# Editing a minibinder against Orbaceae lysozyme

The target is lysozyme from Orbaceae.

Target sequence: MIISNKGLNLIKKFESLRLKAYQSLSGNWEIGYRHTKNVTPNDMISELQADCFLIQDLYQIEQSINDSVCVDINQNQFDALCSLIMDIGIMVFNKSALLIKLNKADYLGASKEFKKFNKSENLVLAKLIRRRKMETELFCSDL

Starting binder sequence: MNLFERIVVRLIARFLRQVIEHYRYNPPGDKELLRRFTREKYDDLVEDILYHAEQDRKRRAAQ

Nothing here is measured in an experiment: all structures and binding outcomes are computational predictions.

## Candidate 1

Q: Does editing the binder's Glu21 to Lys and Tyr25 to Arg bring about stronger binding than that of the starting design?

A: No; predicted binding is about the same. Lys21 rests against the target's Leu25, which Glu21 only grazes. Arg25 keeps tyrosine's packing on target Gln23, Leu25 and Gly27, and adds hydrogen bonds to the backbone of Ser24 and Leu25. The extra contacts bring no clear benefit, so the starting design remains the running best.

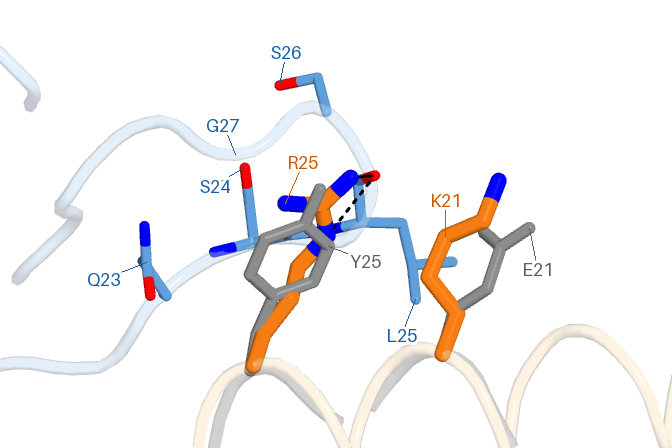
Tyr25 to Arg and Glu21 to Lys near target Gln23 through Gly27, with old side chains gray, new ones orange and target residues blue. In every panel, a dashed line is a polar contact in that particular model; the text follows the consensus of the predictions, so the two can differ.

## Candidate 2

Q: Gain, loss or no change from Glu21 to Lys and Asp48 to Ser?

A: A predicted gain. Lys21 again packs against target Leu25, as does the binder's Gln18. Ser48 gives up aspartate's contact with that leucine but keeps the hydrogen bond to target Ala126's backbone. A small, neutral side chain may suit this spot, though neither edit is tested alone. Both carry forward into the new running best.

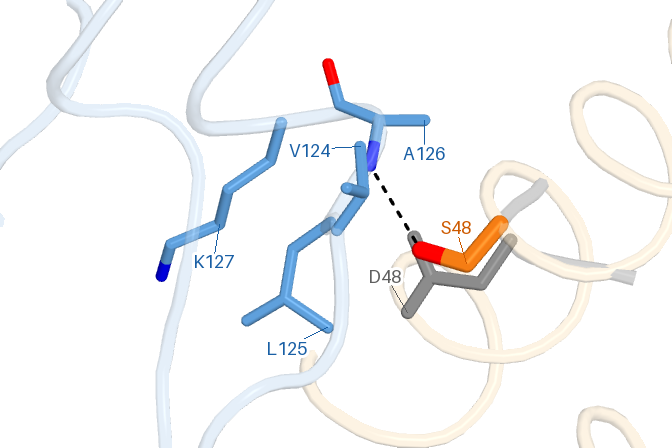
Asp48 to Ser beside target Val124 through Lys127.

## Candidate 3

Q: Assuming a variant with Leu11 to His, Arg17 to Lys and Arg36 to Tyr were built, would it beat the running best?

A: Probably not; it is predicted to fall far short. No reliable bound arrangement emerges, so only the old contacts offer clues. Arg17 forms a salt bridge with target Glu121, Arg36 hydrogen-bonds to target Leu17's backbone, and Leu11 brushes target Leu123 and Leu125. Any of the replacements could be responsible.

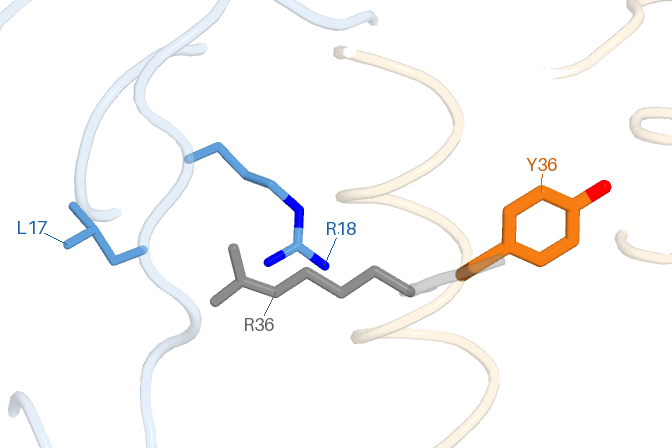
Arg36 to Tyr near target Leu17 and Arg18, overlaid on the earlier pose.

## Candidate 4

Q: Do Tyr25 to Phe, Glu40 to Arg and Glu47 to Met strengthen binding?

A: No, predicted binding weakens sharply, and the binder's placement becomes uncertain. In the running best, Glu40 pairs with target Arg18 and Glu47 with target Arg130. Removing both negative charges, and putting a positive one near Arg18, plausibly explains the loss.

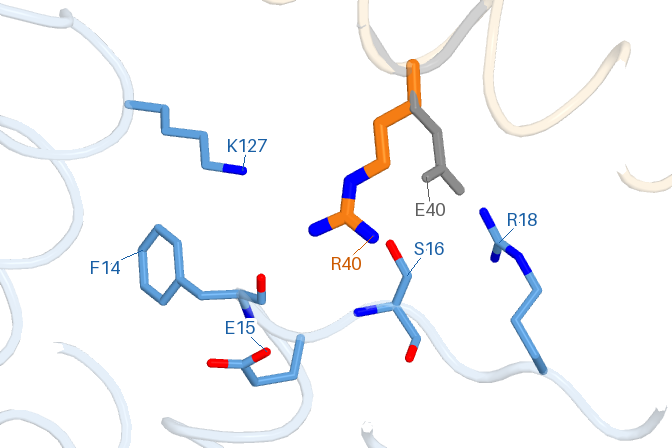
Glu40 to Arg near target Ser16, Arg18 and Lys127, overlaid on the earlier pose.

## Candidate 5

Q: Gain, loss or no change from Asn26 to Gly?

A: A predicted loss. Asn26, in the loop between the binder's helices, lies against target Gln23 and hydrogen-bonds to its backbone. Glycine makes no lasting contact, and the binder's Leu33 also leaves target Tyr22. Asparagine probably anchors a loop that glycine makes more flexible.

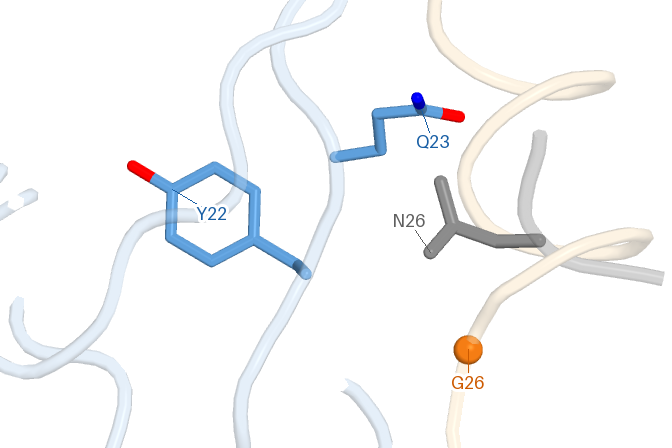
Asn26 to Gly beside target Tyr22 and Gln23.

## Candidate 6

Q: If built, would a variant with Ile7 to Phe, Leu11 to Tyr and Lys41 to Asp beat the running best?

A: Probably not; it is predicted to do far worse, with no dependable pose. Ile7 and Leu11, in the first helix, only skim target Leu123, while Lys41 has no steady partner. The rings may crowd the interface, but such sparse contacts do not settle the cause.

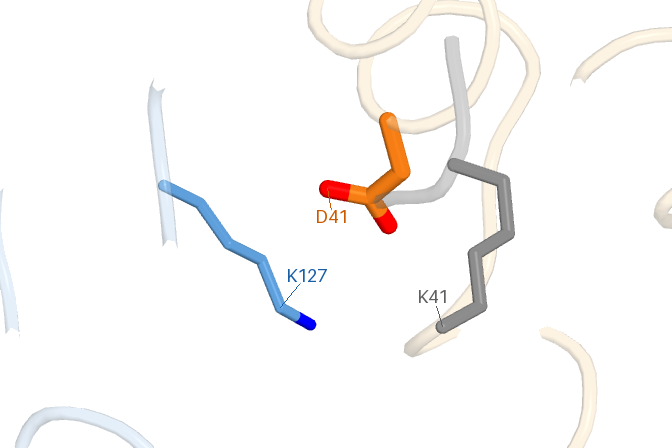
Lys41 to Asp with target Lys127, overlaid on the earlier pose.

## Candidate 7

Q: Do His22 to Asp, Glu40 to Asn and His52 to Ser bring about stronger binding?

A: No, modelled binding is much weaker, and the new contacts cannot be assigned. His22 scarcely meets the target, but Glu40 engages target Ser16 and Arg18, and His52 hydrogen-bonds to target Val124's backbone. Asparagine cannot form a salt bridge, and serine may be too short to replace histidine.

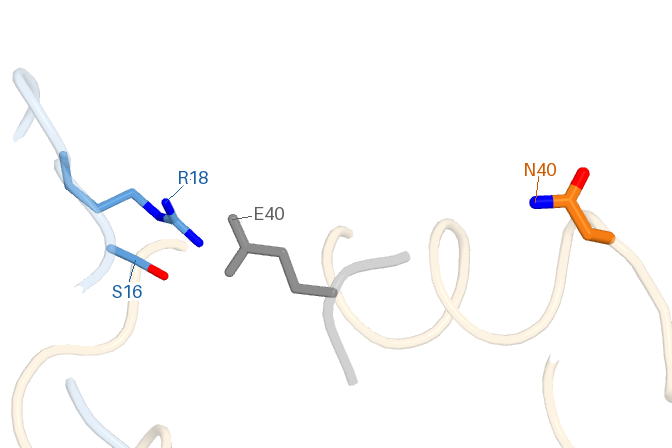
Glu40 to Asn near target Ser16 and Arg18, overlaid on the earlier pose.

## Candidate 8

Q: Gain, loss or no change from Lys21 to Tyr and Glu40 to Tyr?

A: A large predicted loss, with no convincing complex. Rigid rings replace flexible, charged side chains that meet target Leu25 (Lys21) and target Ser16 and Arg18 (Glu40). Added bulk or lost charge could be to blame.

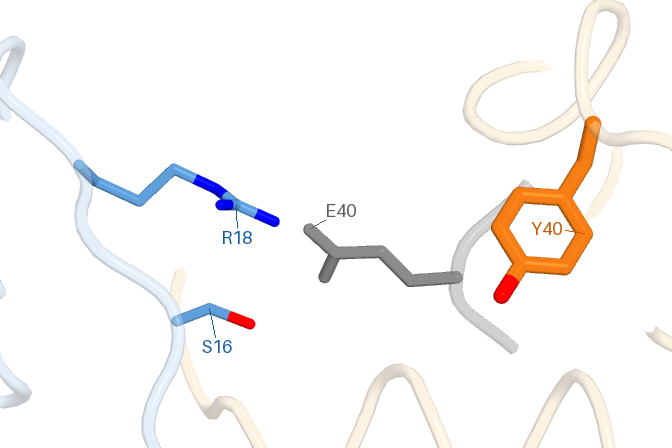
Glu40 to Tyr near target Ser16 and Arg18, overlaid on the earlier pose.

## Candidate 9

Q: Would a variant built with Gln18 to Tyr, Tyr25 to Gln and Asp44 to Glu beat the running best?

A: Probably not; it is expected to trail badly and cannot be placed reliably. Gln18 and Tyr25 both lean on target Leu25, and Asp44 forms a salt bridge with target Lys127. Glutamate preserves that charge, so altered packing or reach seems the likelier problem.

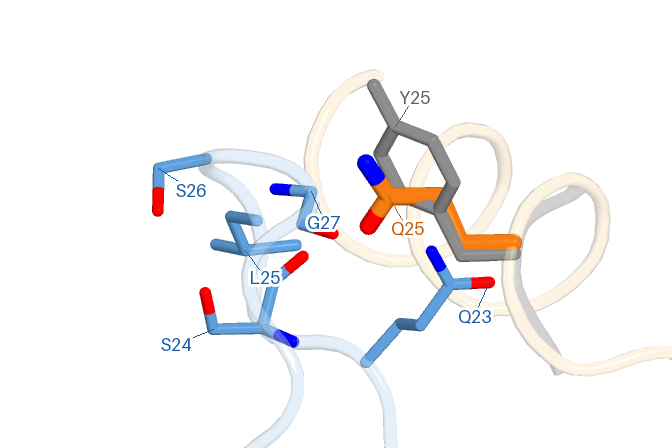
Tyr25 to Gln near target Gln23 through Gly27, overlaid on the earlier pose.

## Candidate 10

Q: Do Lys21 to Phe and Asp44 to Ala give stronger binding than the running best?

A: No, computed binding weakens greatly, leaving the pose unresolved. Alanine cannot keep Asp44's salt bridge to target Lys127, and phenylalanine may fit target Leu25 less well than lysine's flexible chain. The effects cannot be separated.

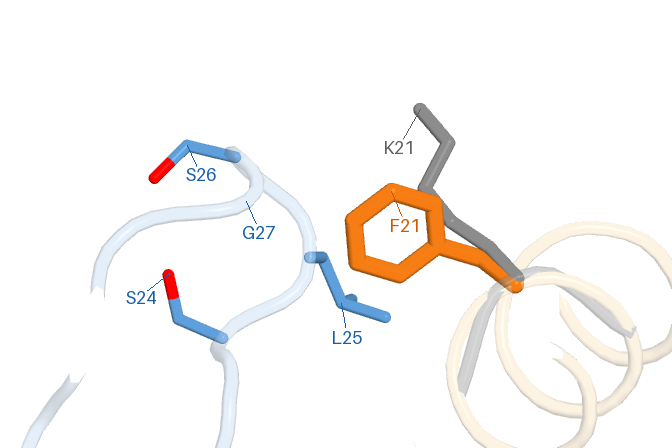
Lys21 to Phe near target Ser24 through Gly27, overlaid on the earlier pose.

## Candidate 11

Q: Gain, loss or no change from Glu47 to Trp?

A: A large predicted loss. Glu47, in the second helix, sits against target Ala126 and forms a salt bridge with Arg130. This edit alone leaves no trustworthy pose, suggesting that the site needs the negative charge, lacks room for tryptophan, or both.

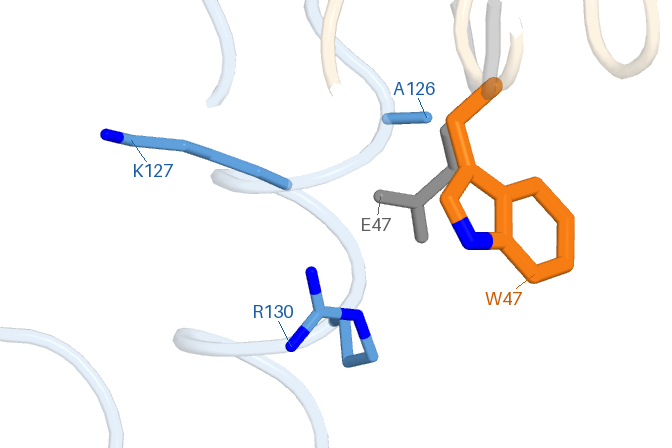
Glu47 to Trp near target Ala126, Lys127 and Arg130, overlaid on the earlier pose.

## Candidate 12

Q: Assuming Arg10 to Glu, Tyr25 to Phe and Asp44 to Tyr were built in, would the variant beat the running best?

A: Probably not; the prediction is far worse, with no settled binding mode. Arg10 touches target Leu123 and hydrogen-bonds to the backbone of Glu121, an acidic residue that could repel the new glutamate. Tyr44 also removes the charge that pairs with target Lys127, while Phe25 removes only a hydroxyl.

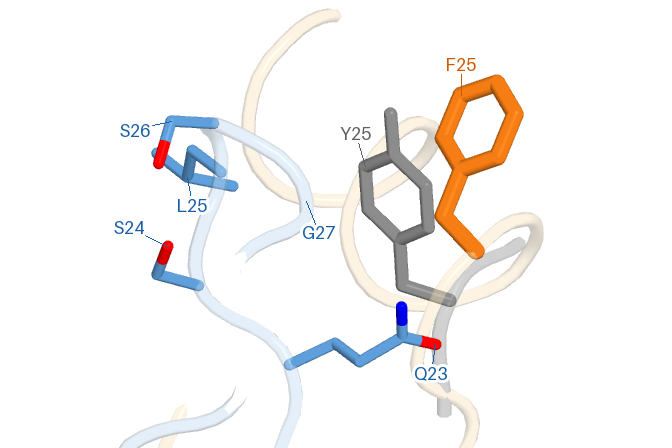
Tyr25 to Phe near target Gln23 through Gly27, overlaid on the earlier pose.

## Candidate 13

Q: Do Leu33 to Phe and Glu40 to Asp strengthen binding?

A: No, predicted binding weakens. Phe33 keeps leucine's contact with target Tyr22 and adds Arg18. Asp40 retains the salt bridge to that arginine but loses the hydrogen bond to target Ser16, perhaps because it is shorter. The binder's Arg36 also loses its bond to target Leu17 and its packing on Arg18.

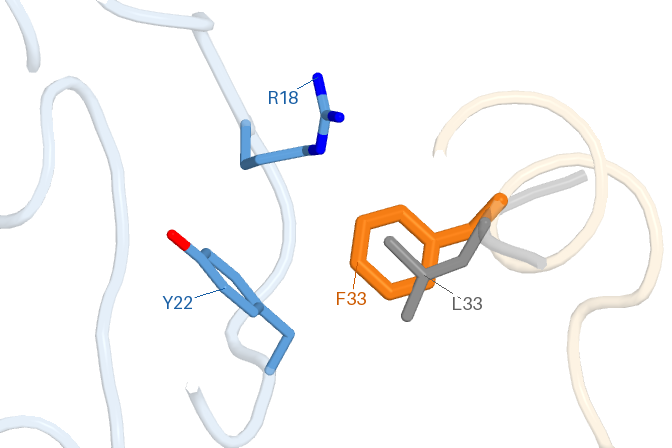
Leu33 to Phe beside target Arg18 and Tyr22.

## Candidate 14

Q: Gain, loss or no change from His22 to Leu and Phe37 to Trp?

A: Essentially no predicted change. Position 22 stays peripheral, while Trp37 trades phenylalanine's contact with target Leu25 for Arg18. The binder's Arg10 and Arg14 gain contacts as its Leu33 and Arg36 lose some. These shifts may cancel, and neither edit is kept.

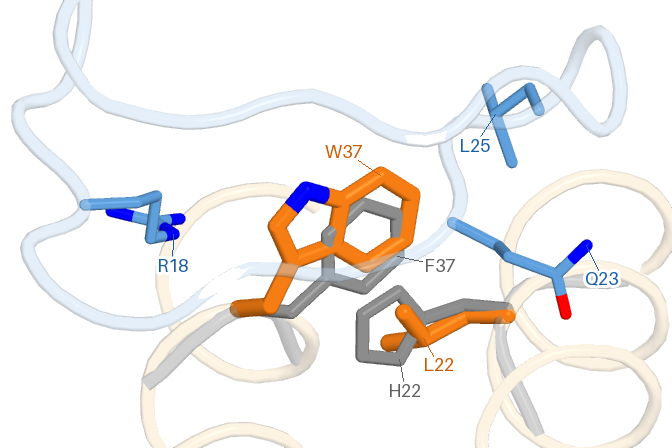
Phe37 to Trp and His22 to Leu near target Arg18, Gln23 and Leu25.

## Candidate 15

Q: If built, would a variant with Phe37 to Tyr and Glu40 to Trp beat the running best?

A: Probably not; it is predicted to lag far behind, and its pose is doubtful. Tyrosine adds a polar group to a ring that rests on target Leu25. Tryptophan is a bulky, neutral substitute for the glutamate that engages target Ser16 and Arg18. Either could disturb the fit.

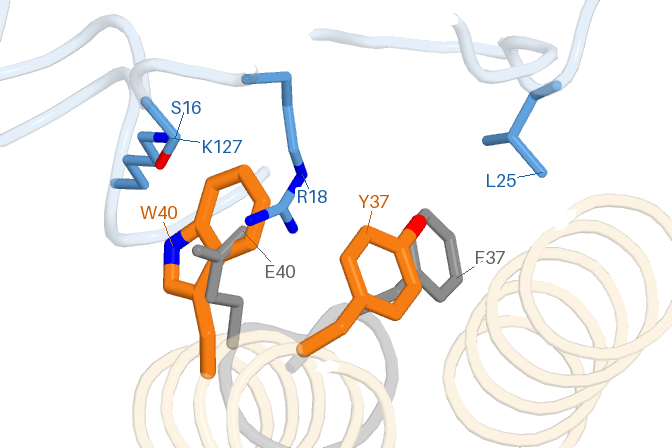
Glu40 to Trp and Phe37 to Tyr near target Ser16, Arg18 and Leu25.

## Candidate 16

Q: Do Arg10 to Met, Leu11 to Ile and Glu40 to Asp bring about stronger binding?

A: No, predicted binding drops steeply, with no clear docking position. Methionine cannot donate arginine's hydrogen bond to target Glu121's backbone, whereas Leu11 has little contact to lose. Candidate 13 keeps a pose with Asp40, hinting that the first-helix edits contribute here.

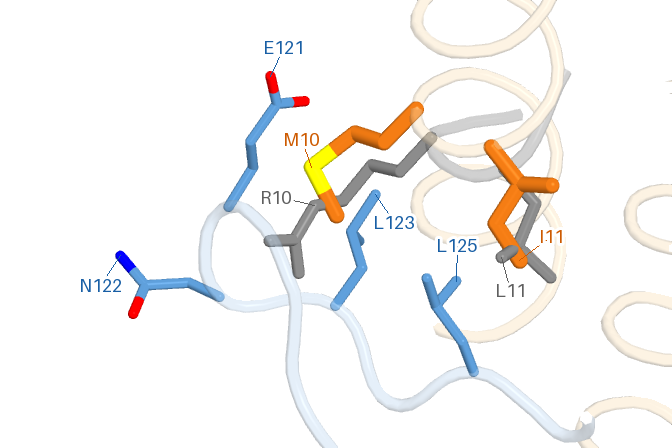
Arg10 to Met and Leu11 to Ile near target Glu121, Leu123 and Leu125.

## Candidate 17

Q: Gain, loss or no change from Tyr25 to Leu?

A: A predicted gain. The binder's new leucine still packs against the target's Gln23 and Leu25, dropping only tyrosine's contact with Gly27. No new contact explains the improvement, though a compact nonpolar side chain may fit this surface more comfortably. The edit joins the running best.

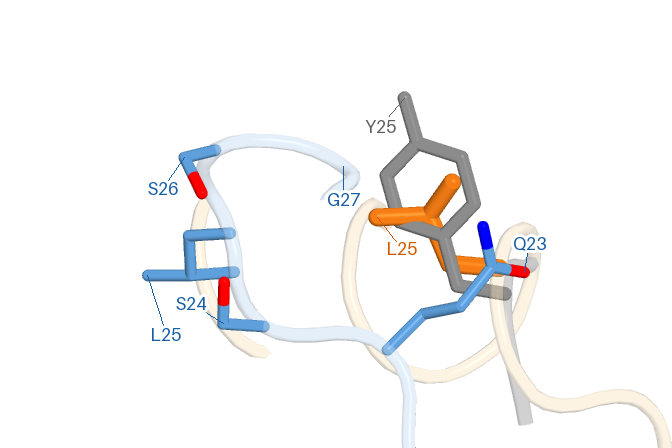
Tyr25 to Leu beside target Gln23 through Gly27.

## Candidate 18

Q: Would a variant built with Ile20 to Ala, Lys31 to Pro and Leu33 to Gly beat the running best?

A: Most likely, yes, according to the prediction. Positions 20 and 31 make no steady target contact before or after. Gly33 gives up leucine's packing on target Tyr22, which the binder's Asn26 now touches. Target Arg18 switches partners, losing its salt bridge with the binder's Glu40 and its closeness to the like-charged Arg36, and bonding instead to the binder's His22 and Asp30.

Glycine may make room for this rearrangement, and proline may steady the start of the second helix, but no edit is isolated. All three carry forward.

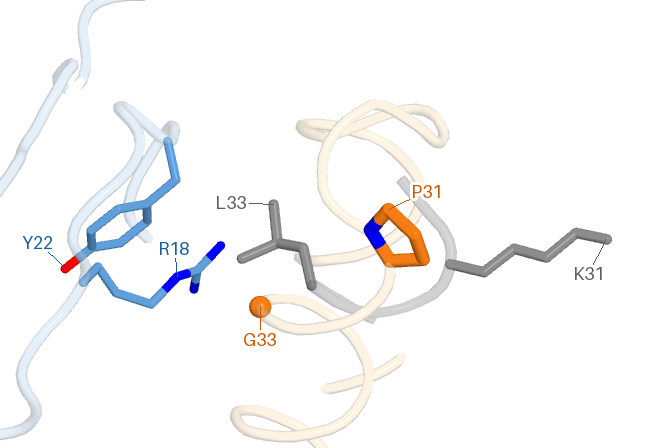
Leu33 to Gly and Lys31 to Pro with target Arg18 and Tyr22.

## Candidate 19

Q: Does editing the binder's Leu25 to Phe, Asp30 to Pro and Phe37 to Gln strengthen binding?

A: No, modelled binding is far weaker, and no credible pose remains. Proline cannot keep Asp30's salt bridge to target Arg18. Glutamine replaces a ring lying on target Leu25, and phenylalanine enlarges the side chain beside target Gln23. Each could contribute, and none is kept.

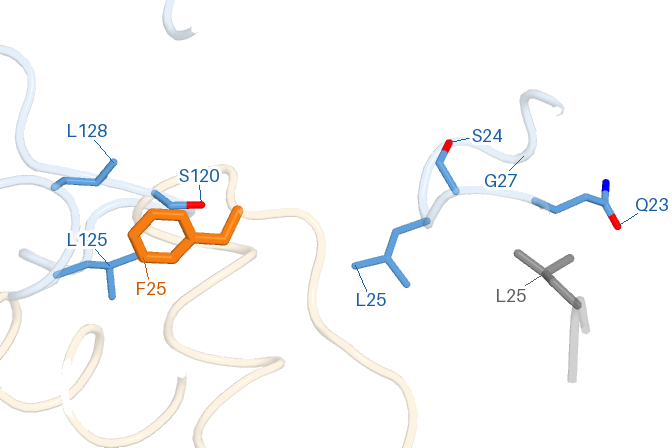
Binder Leu25 to Phe near target Gln23, Leu25 and Gly27, overlaid on the earlier pose.

## What this target wants from a binder

The overall best is candidate 18, predicted to bind far better than the start. It carries Ile20 to Ala, Glu21 to Lys, Tyr25 to Leu, Lys31 to Pro, Leu33 to Gly and Asp48 to Ser.

Final binder sequence: MNLFERIVVRLIARFLRQVAKHYRLNPPGDPEGLRRFTREKYDDLVESILYHAEQDRKRRAAQ

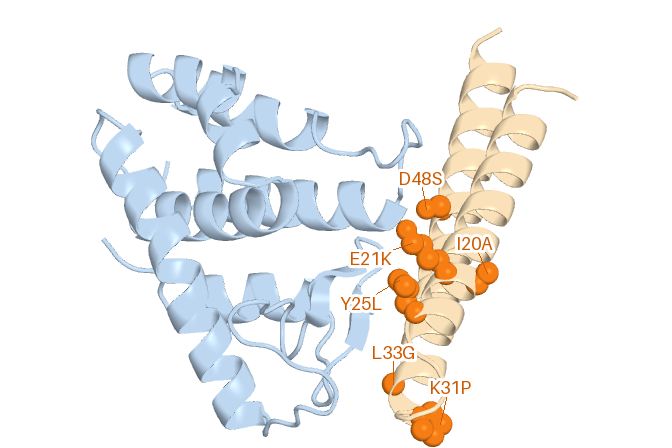
The final complex, with the target pale blue, the binder pale orange and side chains that differ from the start as orange spheres.

Along target Ser16 to Leu25, the predictions favor modest packing edged with polar bonds. The binder's Gln18, Lys21 and Phe37 gather around target Leu25, while the binder's compact Leu25 and hydrogen-bonding Asn26 hold target Gln23. Binder His22 and Asp30 meet target Arg18, and binder Glu40 reaches target Ser16.

Along target Ser120 to Arg130, they favor complementary charges: binder Arg14 and Arg17 for target Glu121, binder Asp44 for target Lys127, and binder Glu47 for target Arg130. The binder's Arg10, Ser48 and His52 hydrogen-bond to the target backbone, and its Tyr51 covers target Val124 and Ile129.

The clearest things to avoid are glycine at binder position 26 and tryptophan at 47, each tested alone. Every candidate that alters the binder's Arg10, Leu11, Glu40 or Asp44 is also predicted to bind worse, though always alongside other edits. Most added aromatic rings accompany losses, while each predicted gain includes a smaller side chain, at position 25, 33 or 48.